# An antibody Fv against a DUF4258 domain-containing protein

The binder covers a patch of strands and adjoining loops on a DUF4258 domain-containing protein from a Candidatus Woesearchaeota archaeon. This surface mixes glutamines and exposed backbone with aliphatic side chains. All structures and binding changes described here are computed predictions, not experimental observations.

Target: MGDIYFEGKQIVIKVHAIKRARQRNIAFPDHVFTVLKTGKVYRFGKQGIKFISRSKRGSIICVGEDLGQVIIIKTIERGN

Starting Fv: VH: QVQLVQSGAEVKKPGASVKVSCKASGYSFTTPFFHWVRQAPGQGLEWMGWINPSSGKANYTQMFQGRVTMTRDTSISTAYMEVSRLRSDDTAVYYCARPAPPKQLGFTMGVWGKGTTVTVSS VL: QSALTQPPSASGSPGQSVTISCTGTSSDVKDLEFVSWYQQHPGKAPKLMIYEDSKRSSGVPDRFSGSKSGNTASLTVSGLQAEDEADYYCSSLSSSGDNVFGGGTKLTVL

Co-folded model of the target and the binder:
């Protein structure tokens, strides 16, 4: 259980997001941590945030909310 | 070993300002957020806001917006909270609090200062 | 008027169990997030007892336990002792990222 930070804020991954990542054959924690540490960051809407890592096998996307003192990852999914 | 040491009691008149300090020792100053919480006599706890000591960014509840300023000085591991235009209903004990390392998340208040009593009277 | 509702008081006899509830009543705290429980004796700073719904803070005895179901969190104190007489506050993280405290519960040991 290592801490991951972005812009001085801890990142918390919801249990449902971990469960869905495993169902989609996304390696947790290793691949997910890599996406959060090195992925491209996109902000959207009022407080939405995405972390995207691309590979030859497609992309892994972590989607969440930046609440100011914590970032909560709600969804982990595959893209193209 | 992890401690938050607050400045001493203050007596102020309405319209004045008060600045309370909170010195952290025993762990990283810049990683966990500082929180400020007040408690009026006989009342419950009221969360006021946080400061990120790494960036200096602060966020306040709407009730305190415009009257409260939170700052820090990283060179002396100290956070500050200032209330301006004091009223008698600002009489309270003011606490600083932080997460206890290493396991608590940034919004968790595991370590508390002893409080600073601020009395506003004419 | 707190958006987290606690009973104003609770009581029990030594050795009994007492449960204190904390219910999210406004839209921004209705989905309780990262519930914490604080104990406060008169004249003292609050002490964190439970965080992240059910984790005990360091040095807190096993007879303190936290749970959450739906929009209600609960603190249970079993094997009640005289020193458990205190005020107890719940807290939750709001949907906007603010910490919110309940109004507090005075626990009396009879």
């Amino acid at each position: 259980m290592g801490d991951i930070y972005f812009e001085g804020k801890q990142i918390v991954i919801k249990v449902h997001a971990i469960k869905r990542a495993r169902q989609r054959n996304i390696a947790f924690p290793d691949h997910v941590f890599t996406v959060l540490k090195t992925g491209k960051v996109y902000r959207f809407g009022k407080q939405g945030i995405k972390f995207i890592s691309r590979s030859k096998r497609g992309s892994i996307i972590c989607v969440g909310e930046d609440l100011g003192q914590v970032i909560i990852i709600k969804t982990i999914e595959r893209g193209n | 070993q992890v401690q938050l040491v607050q400045s001493g009691a203050e007596v102020k008149k309405p319209g004045a300002s008060v600045k309370v300090s909170c010195k952290a020792s025993g762990y990283s100053f810049t990683t966990p957020f500082f929180h400020w919480v007040r408690q009026a006599p006989g009342q419950g706890l009221e969360w006021m806001g946080w400061i990120n000591p790494s960036s200096g960014k602060a966020n306040y509840t709407q009730m305190f917006q415009g009257r409260v300023t939170m700052t820090r000085d990283t060179s002396i591991s100290t956070a500050y909270m200032e209330v301006s235009r004091l009223r008698s209903d600002d009489t309270a004990v003011y606490y600083c609090a932080r997460p206890a390392p290493p396991k608590q998340l940034g919004f968790t208040m595991g370590v508390w200062g002893k409080g600073t009593t601020v009395t506003v009277s004419s | 008027q707190s958006a987290l509702t606690q009973p104003p008081s609770a009581s029990g006899s030594p050795g009994q169990s007492v449960t204190i509830s904390c219910t999210g009543t406004s839209s921004d705290v209705k989905d309780l997030e990262f519930v914490s429980w604080y104990q406060q004796h008169p004249g003292k700073a609050p002490k964190l007892m439970i965080y992240e719904d059910s984790k005990r803070s360091s040095g807190v005895p096993d007879r303190f336990s936290g749970s959450k179901s739906g929009n209600t969190a609960s603190l249970t104190v079993s094997g009640l002792q005289a020193e458990d007489e205190a005020d107890y506050y719940c807290s939750s993280l709001s949907s906007s990222g603010d910490n919110v405290f309940g109004g507090g519960t005075k626990l009396t040991v009879l």

Residues are numbered sequentially along each chain, not by an antibody convention. At the outset, heavy-chain Phe33, Trp50 and Phe107 gather around target Gln69, and the backbone of light-chain Gly97 hydrogen-bonds to it. Heavy-chain Leu105 and light-chain Phe34 rest against target Val12. Each mutant is compared with the parent sequence, the best design up to that point.

## 1. Heavy-chain positions 105 and 106

Glutamine in place of heavy-chain Leu105, with tyrosine in place of Gly106, leaves a weaker predicted binder. In the parent's CDR-H3, the leucine covers target Val12 and the glycine backbone hydrogen-bonds to target Gln10. The mutant cannot be placed reliably on the target. Either lost hydrophobic contact or the added ring could be responsible, and the parent stays.

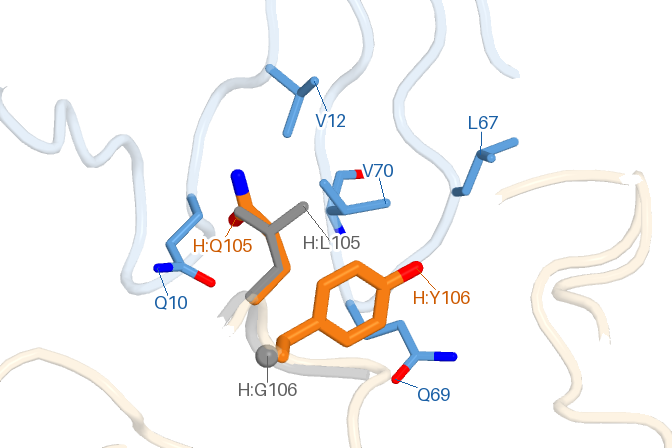
Heavy-chain Gln105 and Tyr106, overlaid on the parent's pose near target Gln10, Val12 and Gln69, with old side chains gray, new ones orange and target residues blue. Dashes in these pictures mark polar contacts in a single prediction; the text follows the consensus of the predictions, so the two can differ.

## 2. Heavy-chain positions 31 and 33

The mutant with methionine in place of heavy-chain Thr31 and serine in place of Phe33 is dropped, with poorer predicted binding. Thr31 has no persistent target contact, whereas Phe33 leans against target Gln69. The mutant's pose is uncertain. Removing the ring is the likelier cause, though this pair cannot establish that.

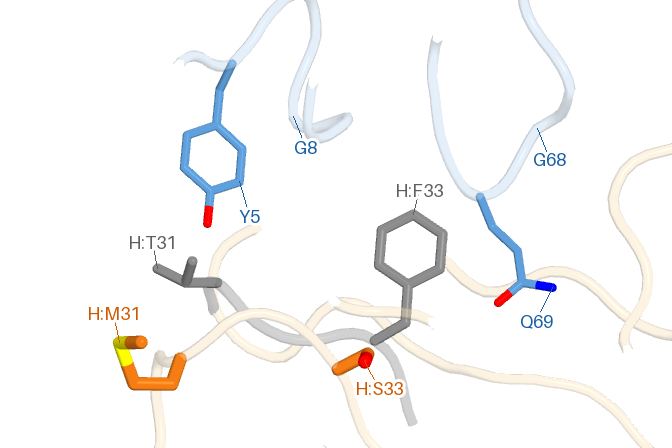
Heavy-chain Met31 and Ser33 with target Tyr5, Gly8, Gly68 and Gln69.

## 3. Light-chain position 57

With proline in place of light-chain Ser57, the mutant behaves in the model much like its parent. Neither residue engages the target from this CDR-L2 position, so a stiffer backbone presumably has little to offer. Serine is retained.

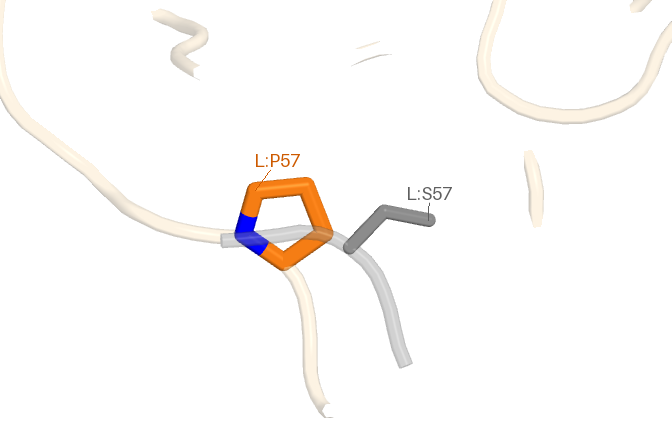
Proline in place of light-chain Ser57, with no target residue near enough to draw.

## 4. Heavy-chain position 52 and light-chain position 96

With tyrosine in place of heavy-chain Asn52 and threonine in place of light-chain Ser96, predicted recognition of the target is better. The asparagine only grazes target Glu7 and Gly8, while the tyrosine lies against Gly8, whose lack of a side chain exposes backbone to a ring. Thr96 keeps a faint contact with target Leu67 and adds another with Gln47. The contacts suggest a role for tyrosine without isolating it. Both mutations enter the parent sequence.

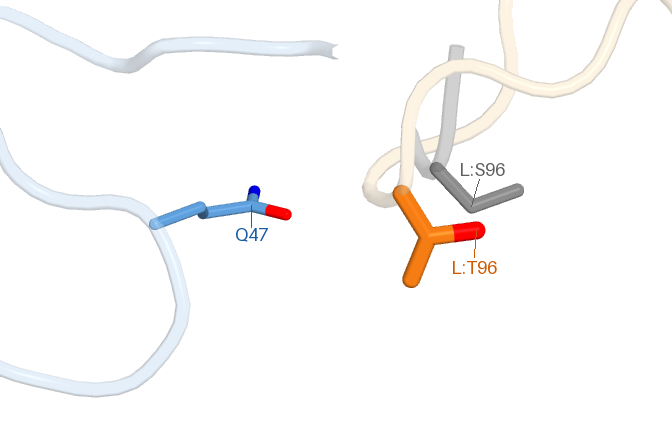
Threonine in place of light-chain Ser96, beside target Gln47.

## 5. Heavy-chain position 105 and light-chain position 99

Glutamate in place of heavy-chain Leu105, with glycine in place of light-chain Asn99, leaves a much weaker predicted binder. The parent's leucine spans target Gln10 and Val12, and its asparagine hydrogen-bonds to target Gln69. No dependable pose emerges for the mutant. A charge beside valine and the loss of a polar partner could each be costly. Neither mutation is kept.

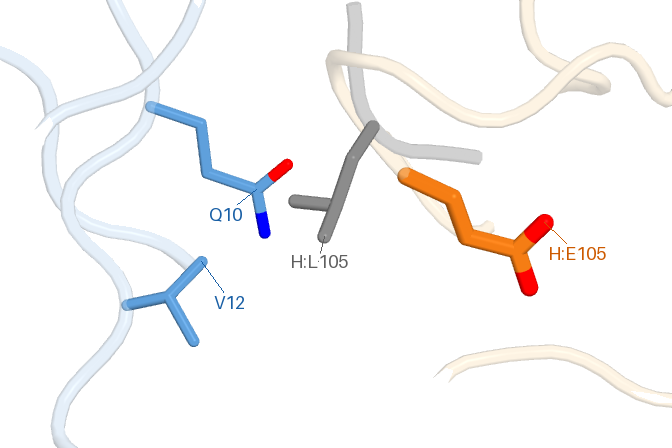
Glutamate in place of heavy-chain Leu105, near target Gln10 and Val12.

## 6. Light-chain position 97

The mutant with serine in place of light-chain Gly97 is discarded, as it is predicted to bind far worse. The glycine backbone hydrogen-bonds to target Gln69, but with serine the whole binding arrangement becomes uncertain. Since serine offers the same backbone groups, this part of CDR-L3 probably lacks room for a side chain or needs a conformation that favors glycine.

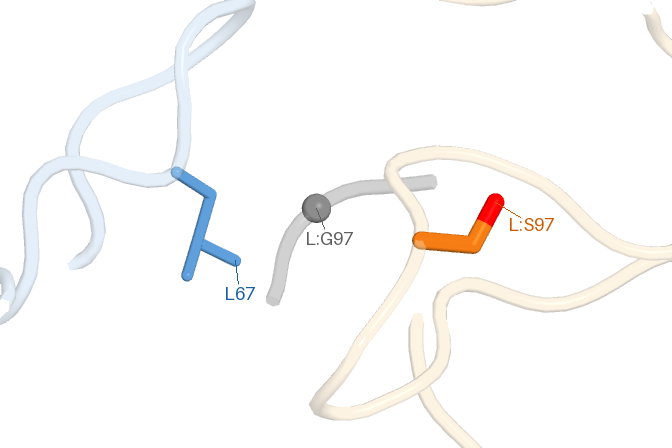
Light-chain Ser97, overlaid on the parent's pose near target Leu67.

## 7. Heavy-chain position 105 and light-chain position 33

With methionine in place of both heavy-chain Leu105 and light-chain Glu33, the mutant behaves as an improved binder in the model. Met105 preserves contact with target Gln10 and Val12, perhaps fitting more easily because it is flexible and unbranched. Met33 gives up a salt bridge to target Lys14 and merely brushes target Leu67, while heavy-chain His35 gains a hydrogen bond to target Gln69. The salt bridge thus appears dispensable, although neither mutation can be credited alone. Both are carried forward.

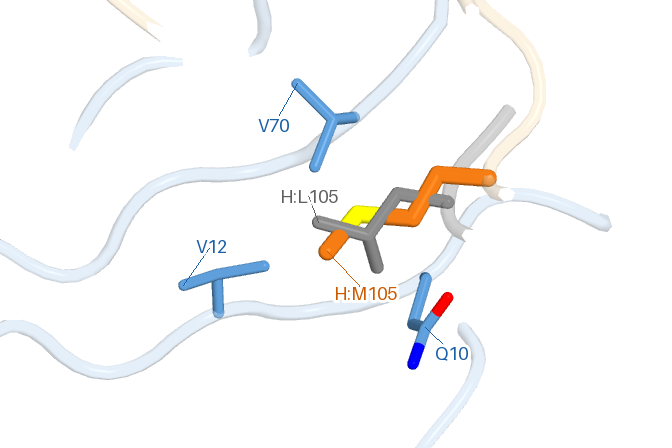
Methionine in place of heavy-chain Leu105, with target Gln10, Val12 and Val70.

## 8. Light-chain positions 97 and 99

With lysine in place of light-chain Gly97 and tyrosine in place of Asn99, predicted recognition is far poorer. Both original residues hydrogen-bond to target Gln69, and the bulkier pair yields no trustworthy pose. Given the serine result, replacing Gly97 may suffice to explain this, so the effect of tyrosine is unknown. The parent is unchanged.

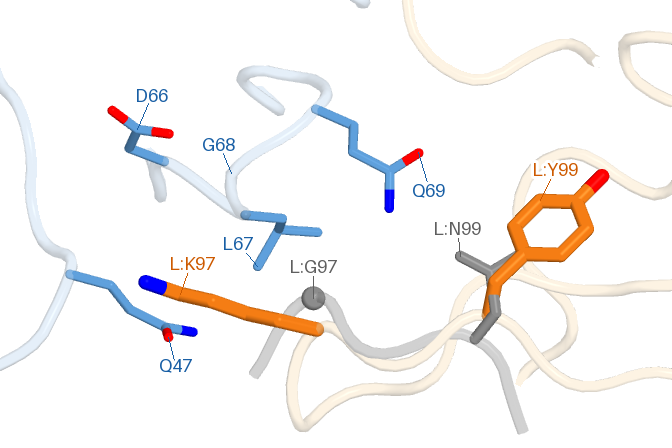
Light-chain Lys97 and Tyr99 with target Gln47 and the stretch from Asp66 to Gln69.

## 9. Heavy-chain position 105 and light-chain position 93

Serine in place of heavy-chain Met105, with isoleucine in place of light-chain Leu93, leaves a weaker predicted binder. Serine hydrogen-bonds to target Gln10 but no longer covers Val12, and position 93 remains marginal to the interface. Heavy-chain Tyr52 and light-chain Phe34 gain contact with target Gly8 and Val70, respectively, while heavy-chain Phe33 loses target Gly68 and His35 loses its bond to target Gln69. The new polar contact may not repay the lost hydrophobic cover. Both mutations are set aside.

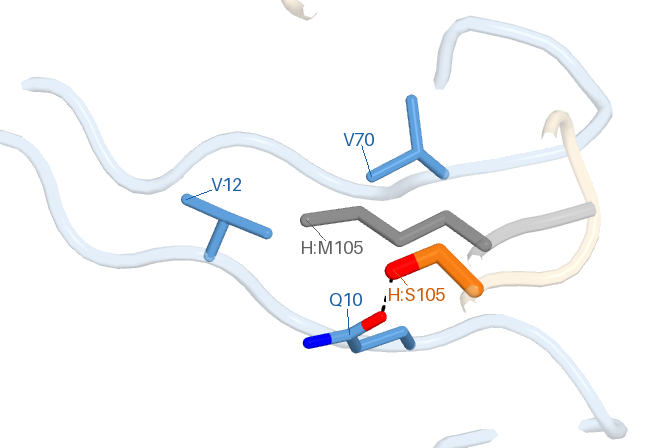
Serine in place of heavy-chain Met105, near target Gln10, Val12 and Val70.

## 10. Heavy-chain position 52

The mutant with isoleucine in place of heavy-chain Tyr52 is dropped, with far worse predicted binding. In this parent the tyrosine only skims target Glu7 and Gly8, and isoleucine holds neither. The contacts of heavy-chain Phe33 with target Gly68 and His35 with target Gln69 also disappear. Such light direct contact hardly explains so large a loss, so the ring may also support its neighbors.

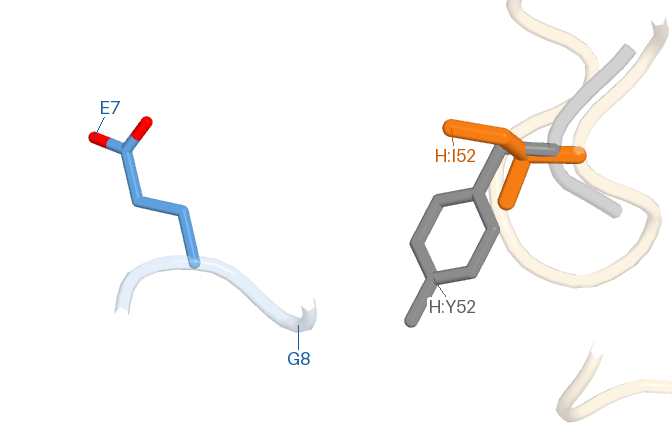
Isoleucine in place of heavy-chain Tyr52, with target Glu7 and Gly8.

## 11. Heavy-chain position 105 and light-chain position 94

With threonine in place of heavy-chain Met105 and leucine in place of light-chain Ser94, the mutant behaves as a severely compromised binder in the model. Threonine loses target Val12 and scarcely reaches Gln10, and heavy-chain His35 again releases target Gln69. Leu94, like serine, only brushes target Leu67. A need for length and hydrophobicity at 105 fits the results, though each replacement there has come with a second mutation. The parent stands.

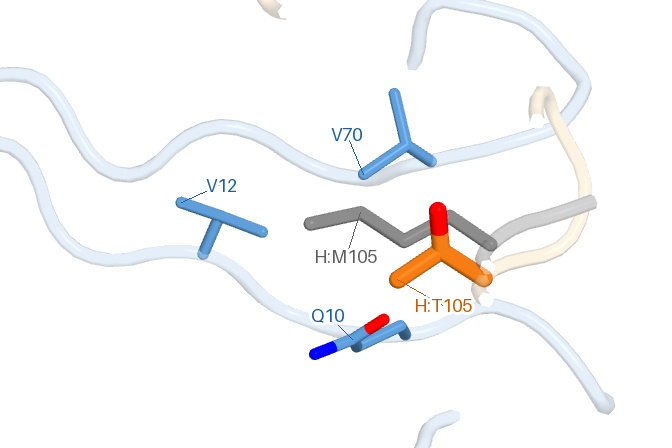
Threonine in place of heavy-chain Met105, beside target Gln10, Val12 and Val70.

## 12. Heavy-chain position 106

With asparagine in place of heavy-chain Gly106, predicted recognition is better. In this parent, glycine makes only slight contact with target Gln69. Asparagine rests against that residue, hydrogen-bonds to the target backbone at Gly8 and Gln69, and engages target Gln10 through both side chain and backbone. Heavy-chain Tyr52 settles against target Gly8, although the Phe33 contact with target Gly68 and the His35 bond to target Gln69 are lost. A compact amide, both donor and acceptor, seems to suit this polar gap better than the tyrosine tried earlier. Asn106 joins the parent sequence.

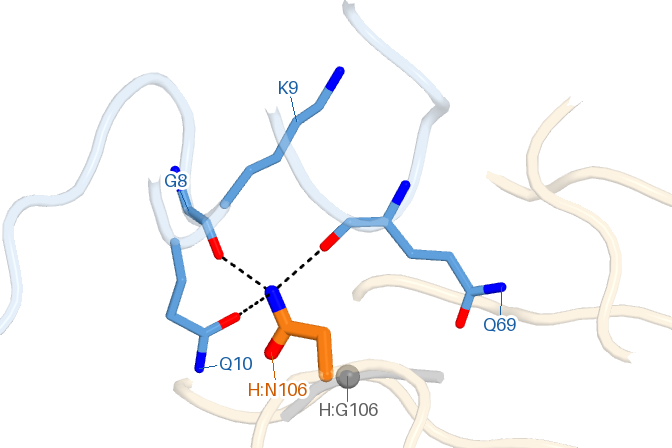
Asparagine in place of heavy-chain Gly106, among target Gly8, Lys9, Gln10 and Gln69.

## 13. Heavy-chain position 107 and light-chain position 99

Tyrosine in place of heavy-chain Phe107, with aspartate in place of light-chain Asn99, leaves a weaker predicted binder. The ring keeps target Val70 but loses Gln69, and heavy-chain Met105 slips off target Val12. Asp99 retains the hydrogen bond to target Gln69, and heavy-chain His35 regains its own. The added hydroxyl may disturb packing, or the new charge may be poorly accommodated. Neither mutation is adopted.

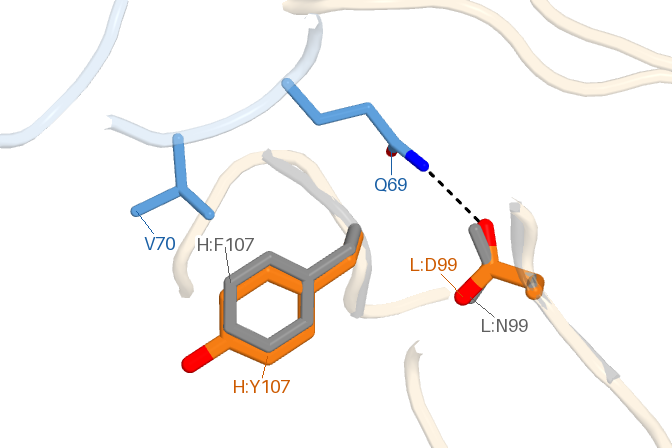
Heavy-chain Tyr107 and light-chain Asp99 with target Gln69 and Val70.

## 14. Heavy-chain position 31

The mutant with aspartate in place of heavy-chain Thr31 brings no clear gain or loss in predicted binding. Neither side chain makes lasting contact with the target, which probably explains why the charge is tolerated. Threonine stays.

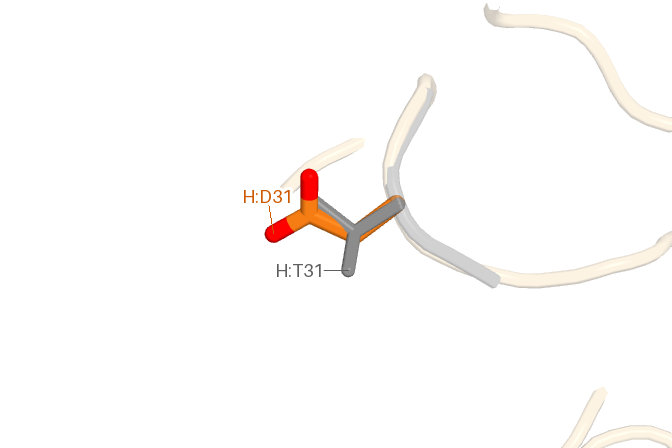
Aspartate in place of heavy-chain Thr31, with no target residue within drawing range.

## 15. Heavy-chain position 33

With serine in place of heavy-chain Phe33, the mutant behaves as a much weaker binder in the model. The ring's contact with target Gln69 vanishes, and heavy-chain Asn106 loses its side-chain hydrogen bonds to target Gly8, Gln10 and Gln69. Tested alone, this mutation suggests that Phe33 both contacts the target and helps hold the polar network in place. Phenylalanine is retained.

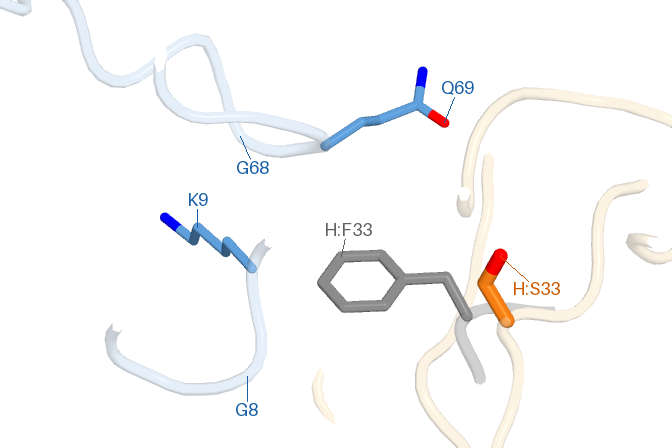
Serine in place of heavy-chain Phe33, with target Gly8, Lys9, Gly68 and Gln69.

## What the target wants from a binder

The best design is mutant 12, which has a confidently modelled interface and is predicted to bind far better than the starting Fv. It carries heavy-chain Tyr52, Met105 and Asn106 with light-chain Met33 and Thr96.

Final Fv: VH: QVQLVQSGAEVKKPGASVKVSCKASGYSFTTPFFHWVRQAPGQGLEWMGWIYPSSGKANYTQMFQGRVTMTRDTSISTAYMEVSRLRSDDTAVYYCARPAPPKQMNFTMGVWGKGTTVTVSS VL: QSALTQPPSASGSPGQSVTISCTGTSSDVKDLMFVSWYQQHPGKAPKLMIYEDSKRSSGVPDRFSGSKSGNTASLTVSGLQAEDEADYYCSSLSSTGDNVFGGGTKLTVL

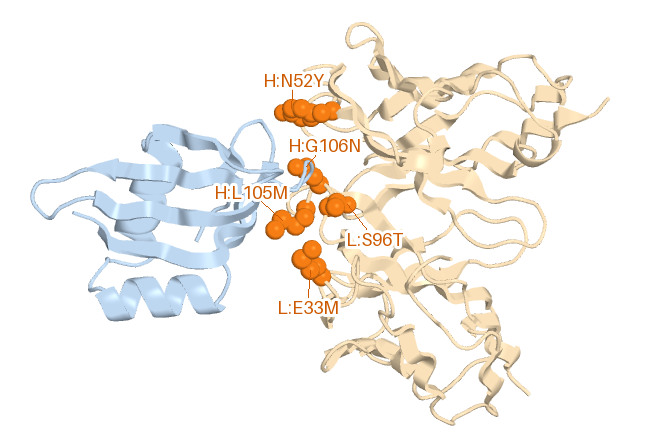
The final complex, with the target pale blue, the binder pale orange and side chains that differ from the start as orange spheres.

The predictions favor enclosing target Gln69 with aromatic rings at heavy-chain 33, 50 and 107, while light-chain Gly97 and Asn99 supply hydrogen bonds. They favor a small amide at heavy-chain 106 to link target Gly8, Gln10 and Gln69, and tyrosine at heavy-chain 52 beside Gly8. Along the target's strands, a long hydrophobic side chain at heavy-chain 105 covers Gln10 and Val12, and light-chain Phe34 covers Val12 and Ile72. The backbone of light-chain Ser95 holds target Gln47.

The predictions disfavor adding a side chain at light-chain 97 or removing the rings at heavy-chain 33 and 52. On the less direct evidence of paired mutations, they also disfavor polar or charged residues at heavy-chain 105. The salt bridge to target Lys14 appears optional, and the single mutations tried outside the interface make little predicted difference.